# Fitting an antibody Fv to a charged face of a DUF1737 protein

Charged side chains are comfortable in water, and a binder that covers them must replace the interactions it takes away. This site on a DUF1737 domain-containing protein posed that problem with both signs of charge, mixing arginines with aspartates, glutamates and a few nonpolar groups. All structures and binding outcomes described here were computational estimates, and none was measured.

Target sequence: MYTTPDDRPIYRLLTGKDDRAFCERVSEALVQGWRLYGSPAMTFDANEGCVKVAQAVVWHEADVLKG

Starting Fv: VH: EVQLVESGGGLVQPGGSLRLSCAASGFTIDLYTMNWVRQAPGKGLEWVGEIDDEPDDPTTHYAESVKGRFTISRDDSKNSLYLQMNSLKTEDTAVYYCARLKTYLSRSGRTIRTMDPWGQGTTVTVSS VL: DIVMTQTPLSLSVTPGQPASISCKSSQSLLKKGNYTFLNWVLQKPGQSPQRLIYEVSKRDSGVPDRFSGSGSGTDFTLKISRVEAEDVGVYYCMQLTRPPTFGQGTKLEIK

The two are predicted to dock like this:
Amino acid sequence: MYTTPDDRPIYRLLTGKDDRAFCERVSEALVQGWRLYGSPAMTFDANEGCVKVAQAVVWHEADVLKG
Amino acid sequence: EVQLVESGGGLVQPGGSLRLSCAASGFTIDLYTMNWVRQAPGKGLEWVGEIDDEPDDPTTHYAESVKGRFTISRDDSKNSLYLQMNSLKTEDTAVYYCARLKTYLSRSGRTIRTMDPWGQGTTVTVSS
Amino acid sequence: DIVMTQTPLSLSVTPGQPASISCKSSQSLLKKGNYTFLNWVLQKPGQSPQRLIYEVSKRDSGVPDRFSGSGSGTDFTLKISRVEAEDVGVYYCMQLTRPPTFGQGTKLEIK
């Protein structure tokens, strides 16, 4: 099984509210070495009264093949 | 400024329990494995355990000396890390630090793993 | 677990003189992909540990160039070309595979 250098899955779905904190989390993941995979998804969460967002990220393909 | 601040240390009798907290500021802990490290008086550093950043089902690992007695948890919404210490022994007397484990790709494409920042520590004394 | 062994455990150094600290691991720290998760931290008197060197030889921001790290595999060295009073404290090597482990520490004092 392909893993990150941390022996973690190469796929991660980042989720949260549509706010600055979520953008900062995605940015931090990119700085760590994750890459965006696909467009973000959004849905309205009626129970919390806010928009929820998801952004898939994958670990850089070249390092996955090495590891 | 990136900081970790521990709290909750104190004096406790053998067999007692204590809960430590670690509050992060200047970064969010949700993308990082977080660690507890301790230092007995006049001794070196000893890793206590870690909790990874897996959403909803994080994995923990512990040093053999504390396994079964200590439990690490995290609350990413409060940007905080916790250490529940049960069945305390005099050997658990130490300054307890929390620390962030960071694994990332450098700009040259090298994988870097480092432990930074460290908190200031909180003192736990287990004594009769 | 990987055992990290530091020598010496204590150093007393005249200001301006060099210092050298050895750190040996019980097994190779070289990972696939040519990674080595060997770090050095300094704990100054009354303070928490702070990062000094990462990836064997890379200095943290603000660390003077009189500090240098070297080594590979199982043998690693921290050198201070000219010791200054501010360098006093305990130096730890640490490896960051799972589980993390630390050397015993090397206490550096000024003569």
């Amino acid at each position: 099984m392909y893993t990150t250098p941390d022996d973690r899955p190469i796929y991660r779905l980042l989720t949260g509210k549509d706010d600055r904190a979520f953008c900062e989390r995605v940015s931090e993941a990119l700085v760590q070495g994750w890459r965006l995979y696909g467009s973000p998804a959004m849905t309205f969460d009626a129970n919390e009264g806010c928009v929820k967002v998801a952004q898939a990220v994958v670990w850089h393909e070249a390092d996955v093949l090495k590891g | 400024e990136v900081q970790l601040v521990e709290s909750g240390g104190g004096l406790v009798q053998p067999g007692g329990s204590l809960r430590l907290s670690c509050a992060a500021s200047g970064f969010t802990i949700d993308l990082y494995t977080m660690n507890w490290v301790r230092q007995a008086p006049g001794k070196g550093l000893e890793w206590v355990g870690e909790i990874d950043d897996e959403p909803d089902d994080p994995t923990t690992h512990y040093a053999e000396s504390v396994k079964g007695r200590f439990t690490i948890s995290r609350d990413d919404s409060k940007n905080s890390l916790y250490l529940q210490m049960n069945s305390l022994k005099t050997e658990d007397t130490a300054v307890y630090y929390c620390a962030r484990l960071k694994t990332y790709l450098s700009r040259s494409g090298r994988t870097i793993r480092t432990m930074d920042p460290w908190g200031q520590g909180t003192t736990v004394t287990v004594s009769s | 677990d990987i055992v990290m062994t530091q020598t010496p455990l204590s150093l007393s150094v005249t200001p301006g003189q060099p210092a050298s600290i050895s750190c040996k691991s019980s097994q190779s720290l070289l990972k696939k992909g040519n990674y080595t998760f060997l770090n050095w931290v300094l704990q100054k008197p009354g303070q928490s540990p702070q990062r000094l060197i990462y990836e064997v030889s890379k200095r943290d921001s603000g660390v003077p160039d009189r500090f240098s790290g070297s080594g590979s595999g199982t043998d690693f060295t921290l050198k201070i070309s000219r010791v200054e009073a501010e360098d006093v404290g305990v130096y730890y090597c640490m490896q960051l595979t799972r589980p993390p482990t630390f050397g015993q520490g090397t206490k550096l004092e000024i003569k």

Residues were numbered sequentially along each chain, without an antibody numbering scheme. VH and VL mark the binder's heavy and light variable domains.

At the start, VH D30, D53 and E54 formed salt bridges with target arginines, while VH L31 and Y32 lay against the target helix carrying E28. In CDR-H3, VH L105 rested near the end of that helix and VH R113 paired with target D6. Each candidate was built on the working design, meaning the best one so far.

## Candidate 1: VH Y32W/Y104A

Here VH Y32W/Y104A was examined, and predicted binding was diminished. VH Y32 had packed against target E28 and hydrogen-bonded to it, while VH Y104 had rested on target Q32. The candidate could not be placed reliably, so its new contacts were unknown. With one ring enlarged and another removed, the comparison could not assign blame, and both changes were dropped.

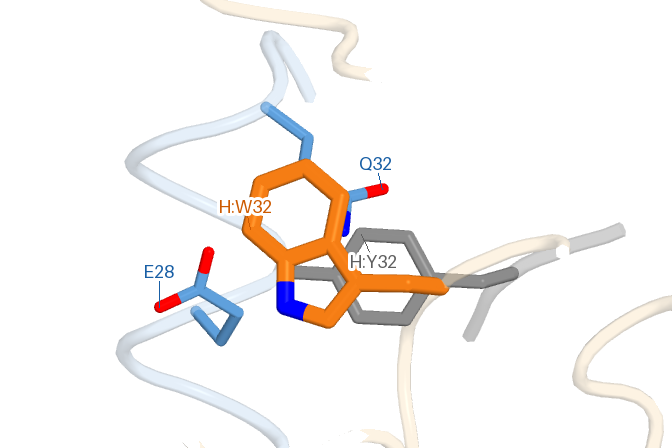
VH Y32W is shown with the old side chain in gray, the new one in orange, and target E28 and Q32 in blue. Each close-up shows one of several predicted models, with close polar atoms joined by dashes; the text goes by what most predictions agree on, which may be fewer bonds.

## Candidate 2: VH Y32T/Y104S

Benchmarked against the working design, VH Y32T/Y104S ranked about equally for predicted binding. Both smaller side chains only grazed the target, and the hydrogen bond to target E28 disappeared. The binder shifted, separating VH T103 from target D6 but adding hydrogen bonds between the backbones of VH L105 and target V31, and between VL Y35 and target E61. These gains may have offset the losses. The working design stayed unchanged.

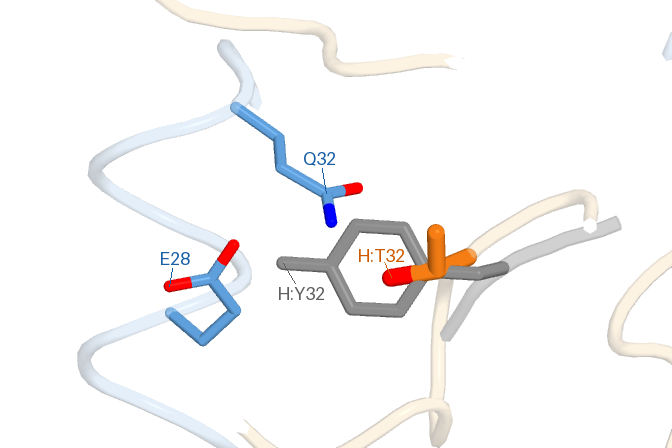
VH Y32T is shown beside target E28 and Q32.

## Candidate 3: VH D53E/L105H

The VH D53E/L105H changes seemed to hurt predicted binding. VH D53 had formed salt bridges with target R8 and R12, and VH L105 had packed against target G33, W59 and H60. No dependable pose emerged afterward. Glutamate may have carried the charge too far out, or polar histidine may have fitted poorly in leucine's place. Neither was kept.

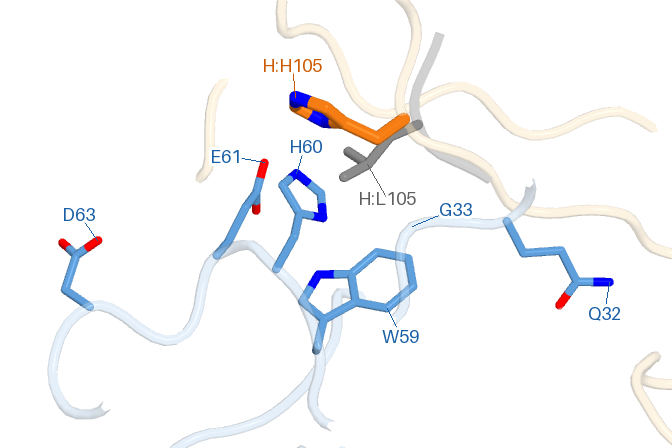
VH L105H is shown among target Q32, G33, W59, H60, E61 and D63.

## Candidate 4: VL L30V

Introducing VL L30V gave essentially no shift in predicted binding. Neither leucine nor the shorter valine touched the target consistently, which probably explained the indifference. Leucine stayed.

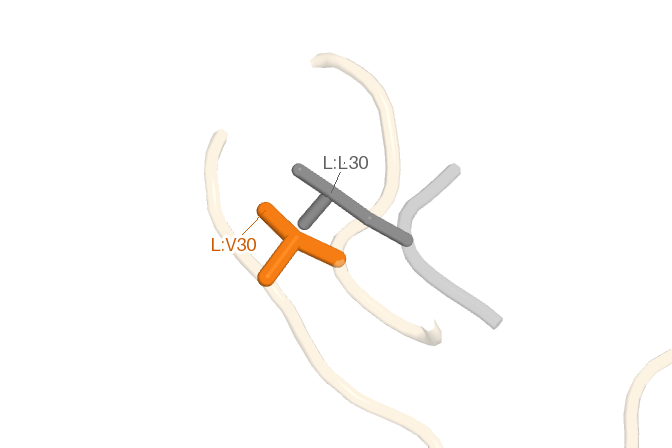
VL L30V is shown with no target residue near enough to draw.

## Candidate 5: VL R98K

When VL R98K was examined, modelled binding was about the same. Arginine had only brushed target D6, and lysine did likewise while preserving the positive charge. The change was not adopted.

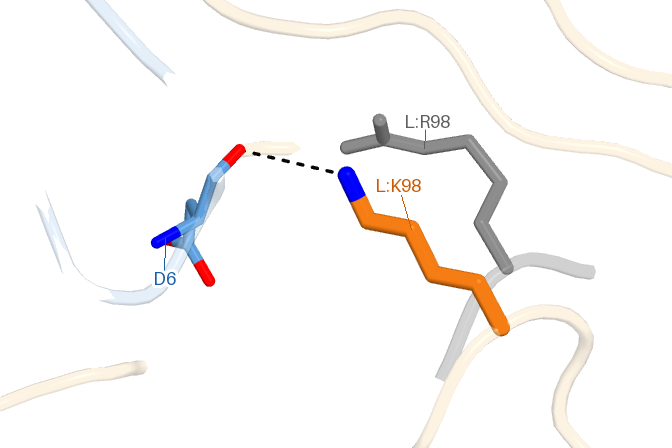
VL R98K is shown near target D6.

## Candidate 6: VH D53K/E54D

Compared with the working design, VH D53K/E54D ranked lower for predicted binding. Both original acids had paired with target R8, and VH D53 also with target R12. The candidate had no trustworthy pose. Lysine plausibly repelled those arginines, although shortening the neighboring acid could also have contributed. The pair was discarded.

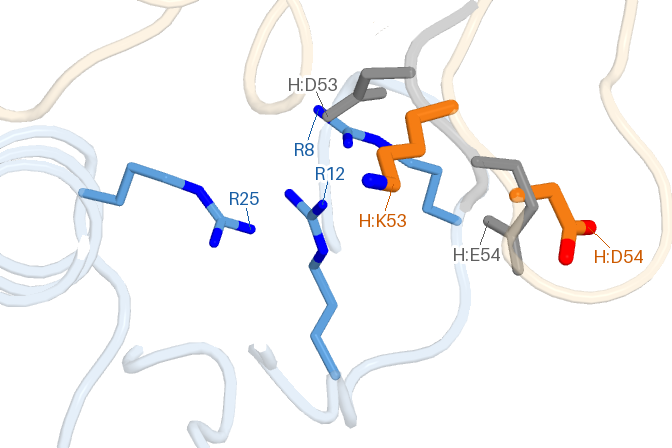
VH D53K/E54D is shown with target R8, R12 and R25.

## Candidate 7: VH D30A

The VH D30A change appeared to harm computed binding. Aspartate had packed against target R25 and formed a salt bridge with it, while its backbone hydrogen-bonded to target R12. With alanine, the binder's placement became uncertain. Because alanine retains the backbone groups, the missing carboxylate was the likelier cause. Aspartate was retained.

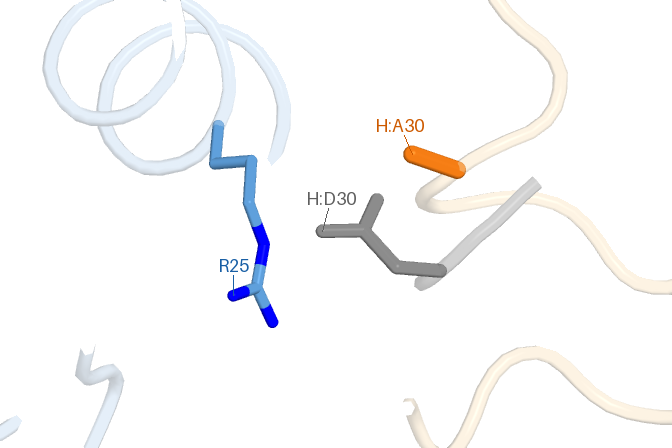
VH D30A is shown beside target R25.

## Candidate 8: VH Y32W

Introducing VH Y32W alone brought a decline in predicted binding, and no reliable pose was found. Tryptophan is bulkier than tyrosine and lacks its hydroxyl, so it may have spoiled the fit against target E28. It was rejected, and it could have accounted for the first candidate's decline by itself.

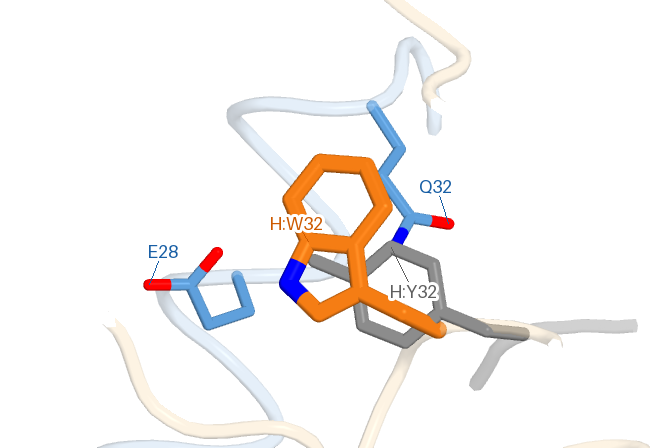
VH Y32W is shown with target E28 and Q32.

## Candidate 9: VH D57N/VL K31R

Here VH D57N/VL K31R was examined, and predicted binding was enhanced. VL K31 had made no lasting contact, whereas arginine formed a salt bridge with target D7 and a hydrogen bond to the backbone of target P5. Its broad guanidinium group is well suited to serving several acceptors.

VH position 57 had no stable contact before or after. Elsewhere, VH T111 gained hydrogen bonding to target D63, while VH D53 and E54 lost their bridges to target R8. The arginine offered the more visible explanation, but neither change was tested alone. Both entered the working design.

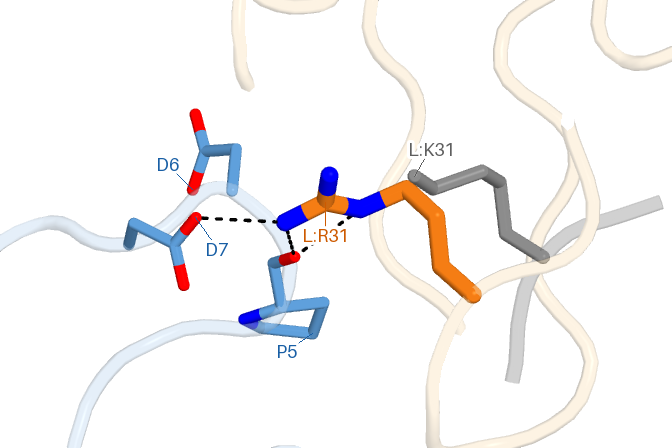
VL K31R is shown with target P5, D6 and D7.

## Candidate 10: VH Y32F/R110K

Against the new working design, VH Y32F/R110K ranked lower for predicted binding. Phenylalanine packed against target E28 but could not supply tyrosine's hydrogen bond, and lysine lost arginine's faint contact with target D63. The pose moved, and VH Y104 lost its packing against target Q32.

The missing hydroxyl may have mattered, but the changes were not separated, and candidate 2 had tolerated losing that bond in a different pose. Neither change was kept.

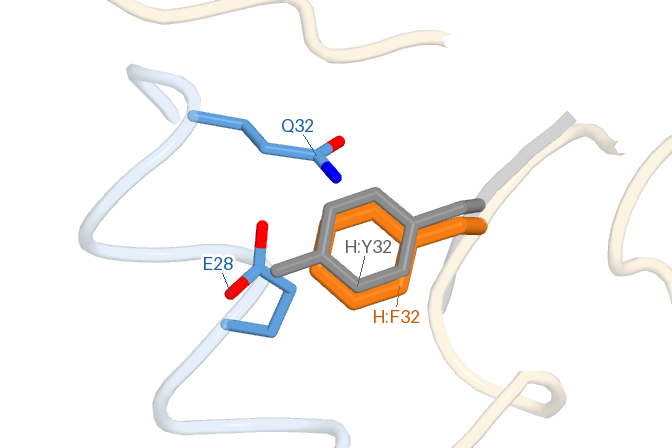
VH Y32F is shown near target E28 and Q32, with the old binder laid onto the new pose.

## Candidate 11: VH T28R/VL K32R

The VH T28R/VL K32R changes seemed to help predicted binding. VH T28 had contacted target R25 and E28. Arginine reached farther along the helix, forming a salt bridge with target E24, packing against target A21 and hydrogen-bonding to its backbone, although it also came near the like charge of target R25. VL R32 rested on target L65, as lysine had.

The pose shifted too. Backbone hydrogen bonds from VH D30 and D53 moved from target R12 to R25, and VH D53 regained its bridge to target R8. The benefit could not be divided between the changes, and both were carried forward.

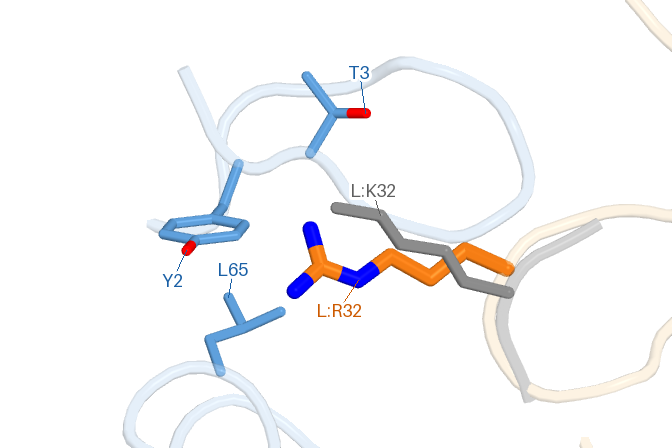
VL K32R is shown near target Y2, T3 and L65, with the old binder laid onto the new pose.

## Candidate 12: VH R28T/Y104W

Introducing VH R28T/Y104W produced a decline in modelled binding. Threonine gave up the contacts with target A21 and E24 and only skimmed target R25 and E28. Tryptophan packed against target Q32, which tyrosine had by then been touching only lightly. Losing the arginine's reach was a plausible cause, and the pair was set aside.

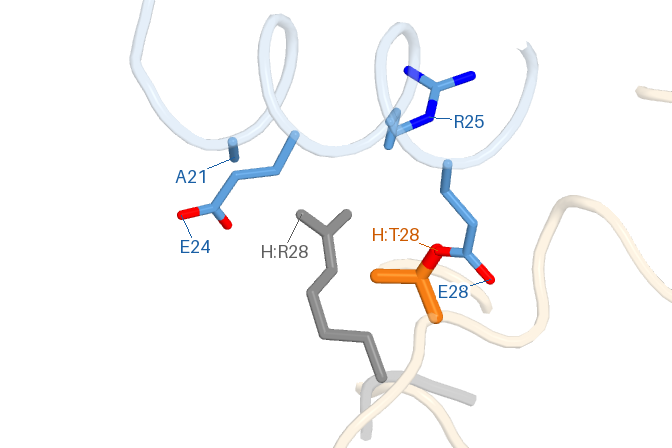
VH R28T is shown with target A21, E24, R25 and E28.

## Candidate 13: VH Y104W

When VH Y104W was examined alone, predicted binding was essentially unaffected. Either ring merely grazed target V31 and Q32, and the loss of VL R32 packing against target L65 carried no evident cost. This pointed to VH R28T as the main liability in the preceding candidate. Tyrosine remained.

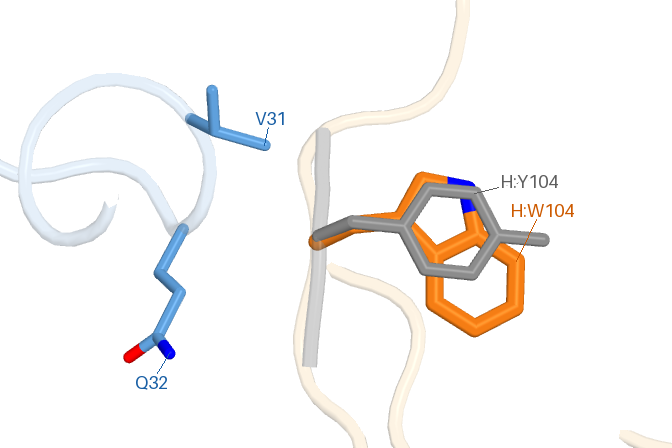
VH Y104W is shown beside target V31 and Q32.

## Candidate 14: VH D53L/L105Y

Benchmarked against the working design, VH D53L/L105Y ranked far lower for predicted binding. Leucine at VH 53 packed against target R8 but could not replace the salt bridges to target R8 and R12. Tyrosine at VH 105 hydrogen-bonded to target H60, and its backbone partner switched from target V31 to Q32.

In the shifted pose, VH D52 paired with target R8, but VH R28 lost its hold on target A21 and E24. The new contacts apparently fell well short of those surrendered. Both changes were rejected, with their separate effects unknown.

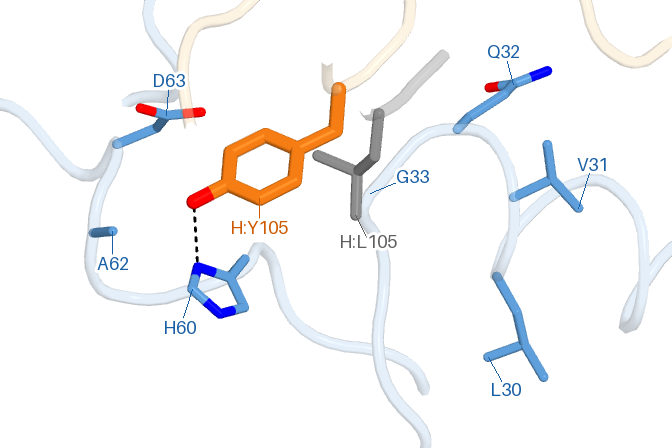
VH L105Y is shown with target residues including V31, Q32, G33, H60 and D63.

## Candidate 15: VH T33F

The VH T33F change appeared to help computed binding. Threonine had made no consistent contact, whereas phenylalanine packed against target D6 and R8. Charged residues offer packing surface too, and a flat ring can lie against an arginine.

VL R98 also gained packing against target D6 and a salt bridge with target D7, while VH R113 moved its packing from target D6 to P5. Together these gains seemed to outweigh losses that included the VL R31 hydrogen bond to target P5. The change joined the working design.

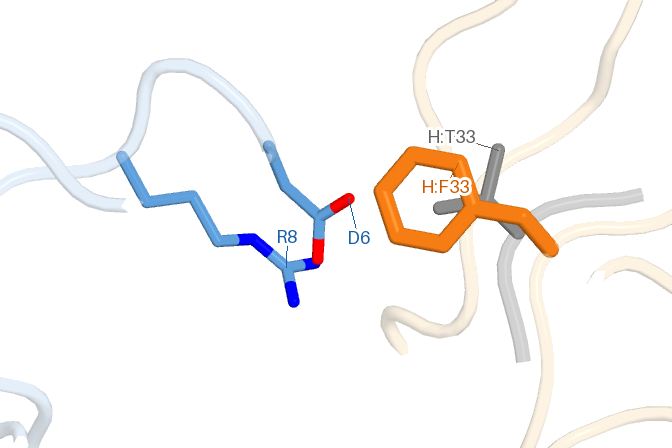
VH T33F is shown with target D6 and R8.

## Candidate 16: VH F33P

Introducing VH F33P led to a decline in predicted binding. Proline did not maintain the contacts with target D6 and R8, and VL R98 lost its packing against target D6. The VL R31 hydrogen bond to target P5 returned but apparently could not compensate for the missing ring. Phenylalanine stayed.

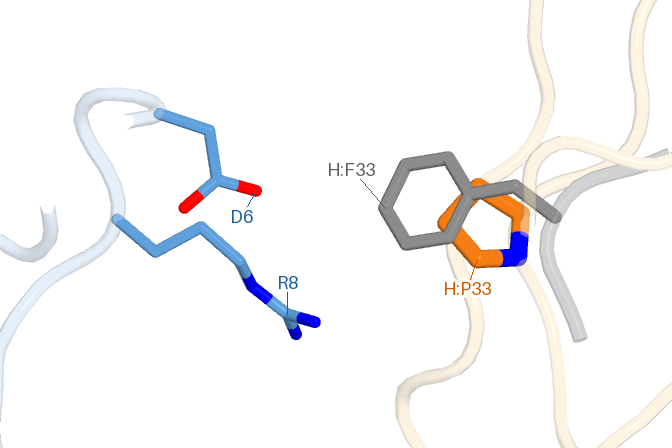
VH F33P is shown near target D6 and R8.

## Candidate 17: VH F33M

Here VH F33M was examined, and predicted binding was greatly diminished. Methionine only brushed target R8, and VL R98 lost both its packing against target D6 and its bridge to target D7. A flexible nonpolar chain apparently could not substitute for the ring, although the contacts did not explain why the drop exceeded proline's. The change was rejected.

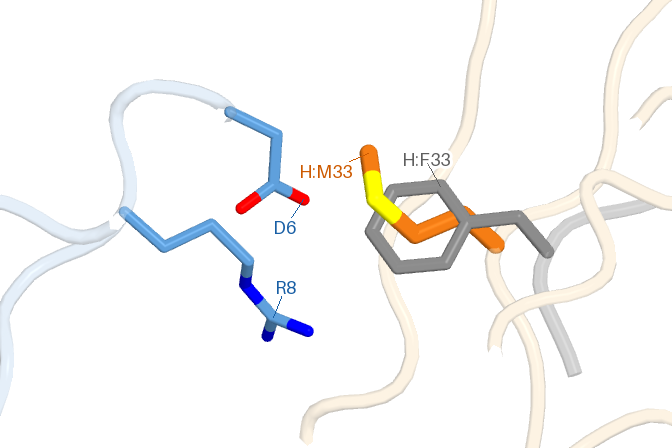
VH F33M is shown beside target D6 and R8.

## The resulting design

Candidate 15 was the best overall and ranked far above the start for predicted binding. It carried VH T28R/T33F/D57N and VL K31R/K32R, and its interface was modelled with confidence.

Final Fv: VH: EVQLVESGGGLVQPGGSLRLSCAASGFRIDLYFMNWVRQAPGKGLEWVGEIDDEPDNPTTHYAESVKGRFTISRDDSKNSLYLQMNSLKTEDTAVYYCARLKTYLSRSGRTIRTMDPWGQGTTVTVSS VL: DIVMTQTPLSLSVTPGQPASISCKSSQSLLRRGNYTFLNWVLQKPGQSPQRLIYEVSKRDSGVPDRFSGSGSGTDFTLKISRVEAEDVGVYYCMQLTRPPTFGQGTKLEIK

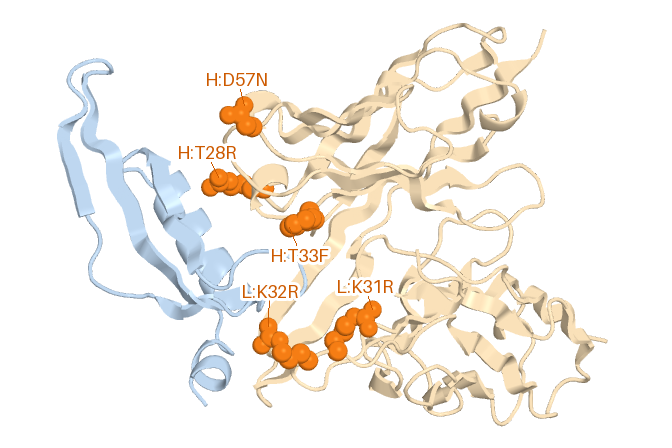
The final complex is shown with the target in pale blue, the binder in pale orange, and side chains differing from the start as orange spheres.

## What this target wanted from a binder

The predictions favored matching charge patch by patch. Acids at VH 30, 53 and 54 met target R25, R8 and R12, while arginines at VH 28, VH 113 and VL 98 met target E24, D6 and D7, respectively. Arginines at VL 31 and 32 arrived only alongside other changes, so their individual value remained uncertain.

For packing, the predictions favored phenylalanine at VH 33 against target D6 and R8, and tyrosine at VH 32 against target E28. Leucines completed the modelled fit, with VH L31 on the target helix and VH L105 against target G33 and H60. VH 104 tolerated tryptophan, and VL 30 tolerated valine.

The predictions argued against alanine at VH 30, tryptophan at VH 32, and threonine, proline or methionine at VH 33, and probably against returning VH 28 to threonine. Every candidate that replaced VH D53 also fell in predicted binding, though always with a second change present, so keeping that aspartate was the cautious choice.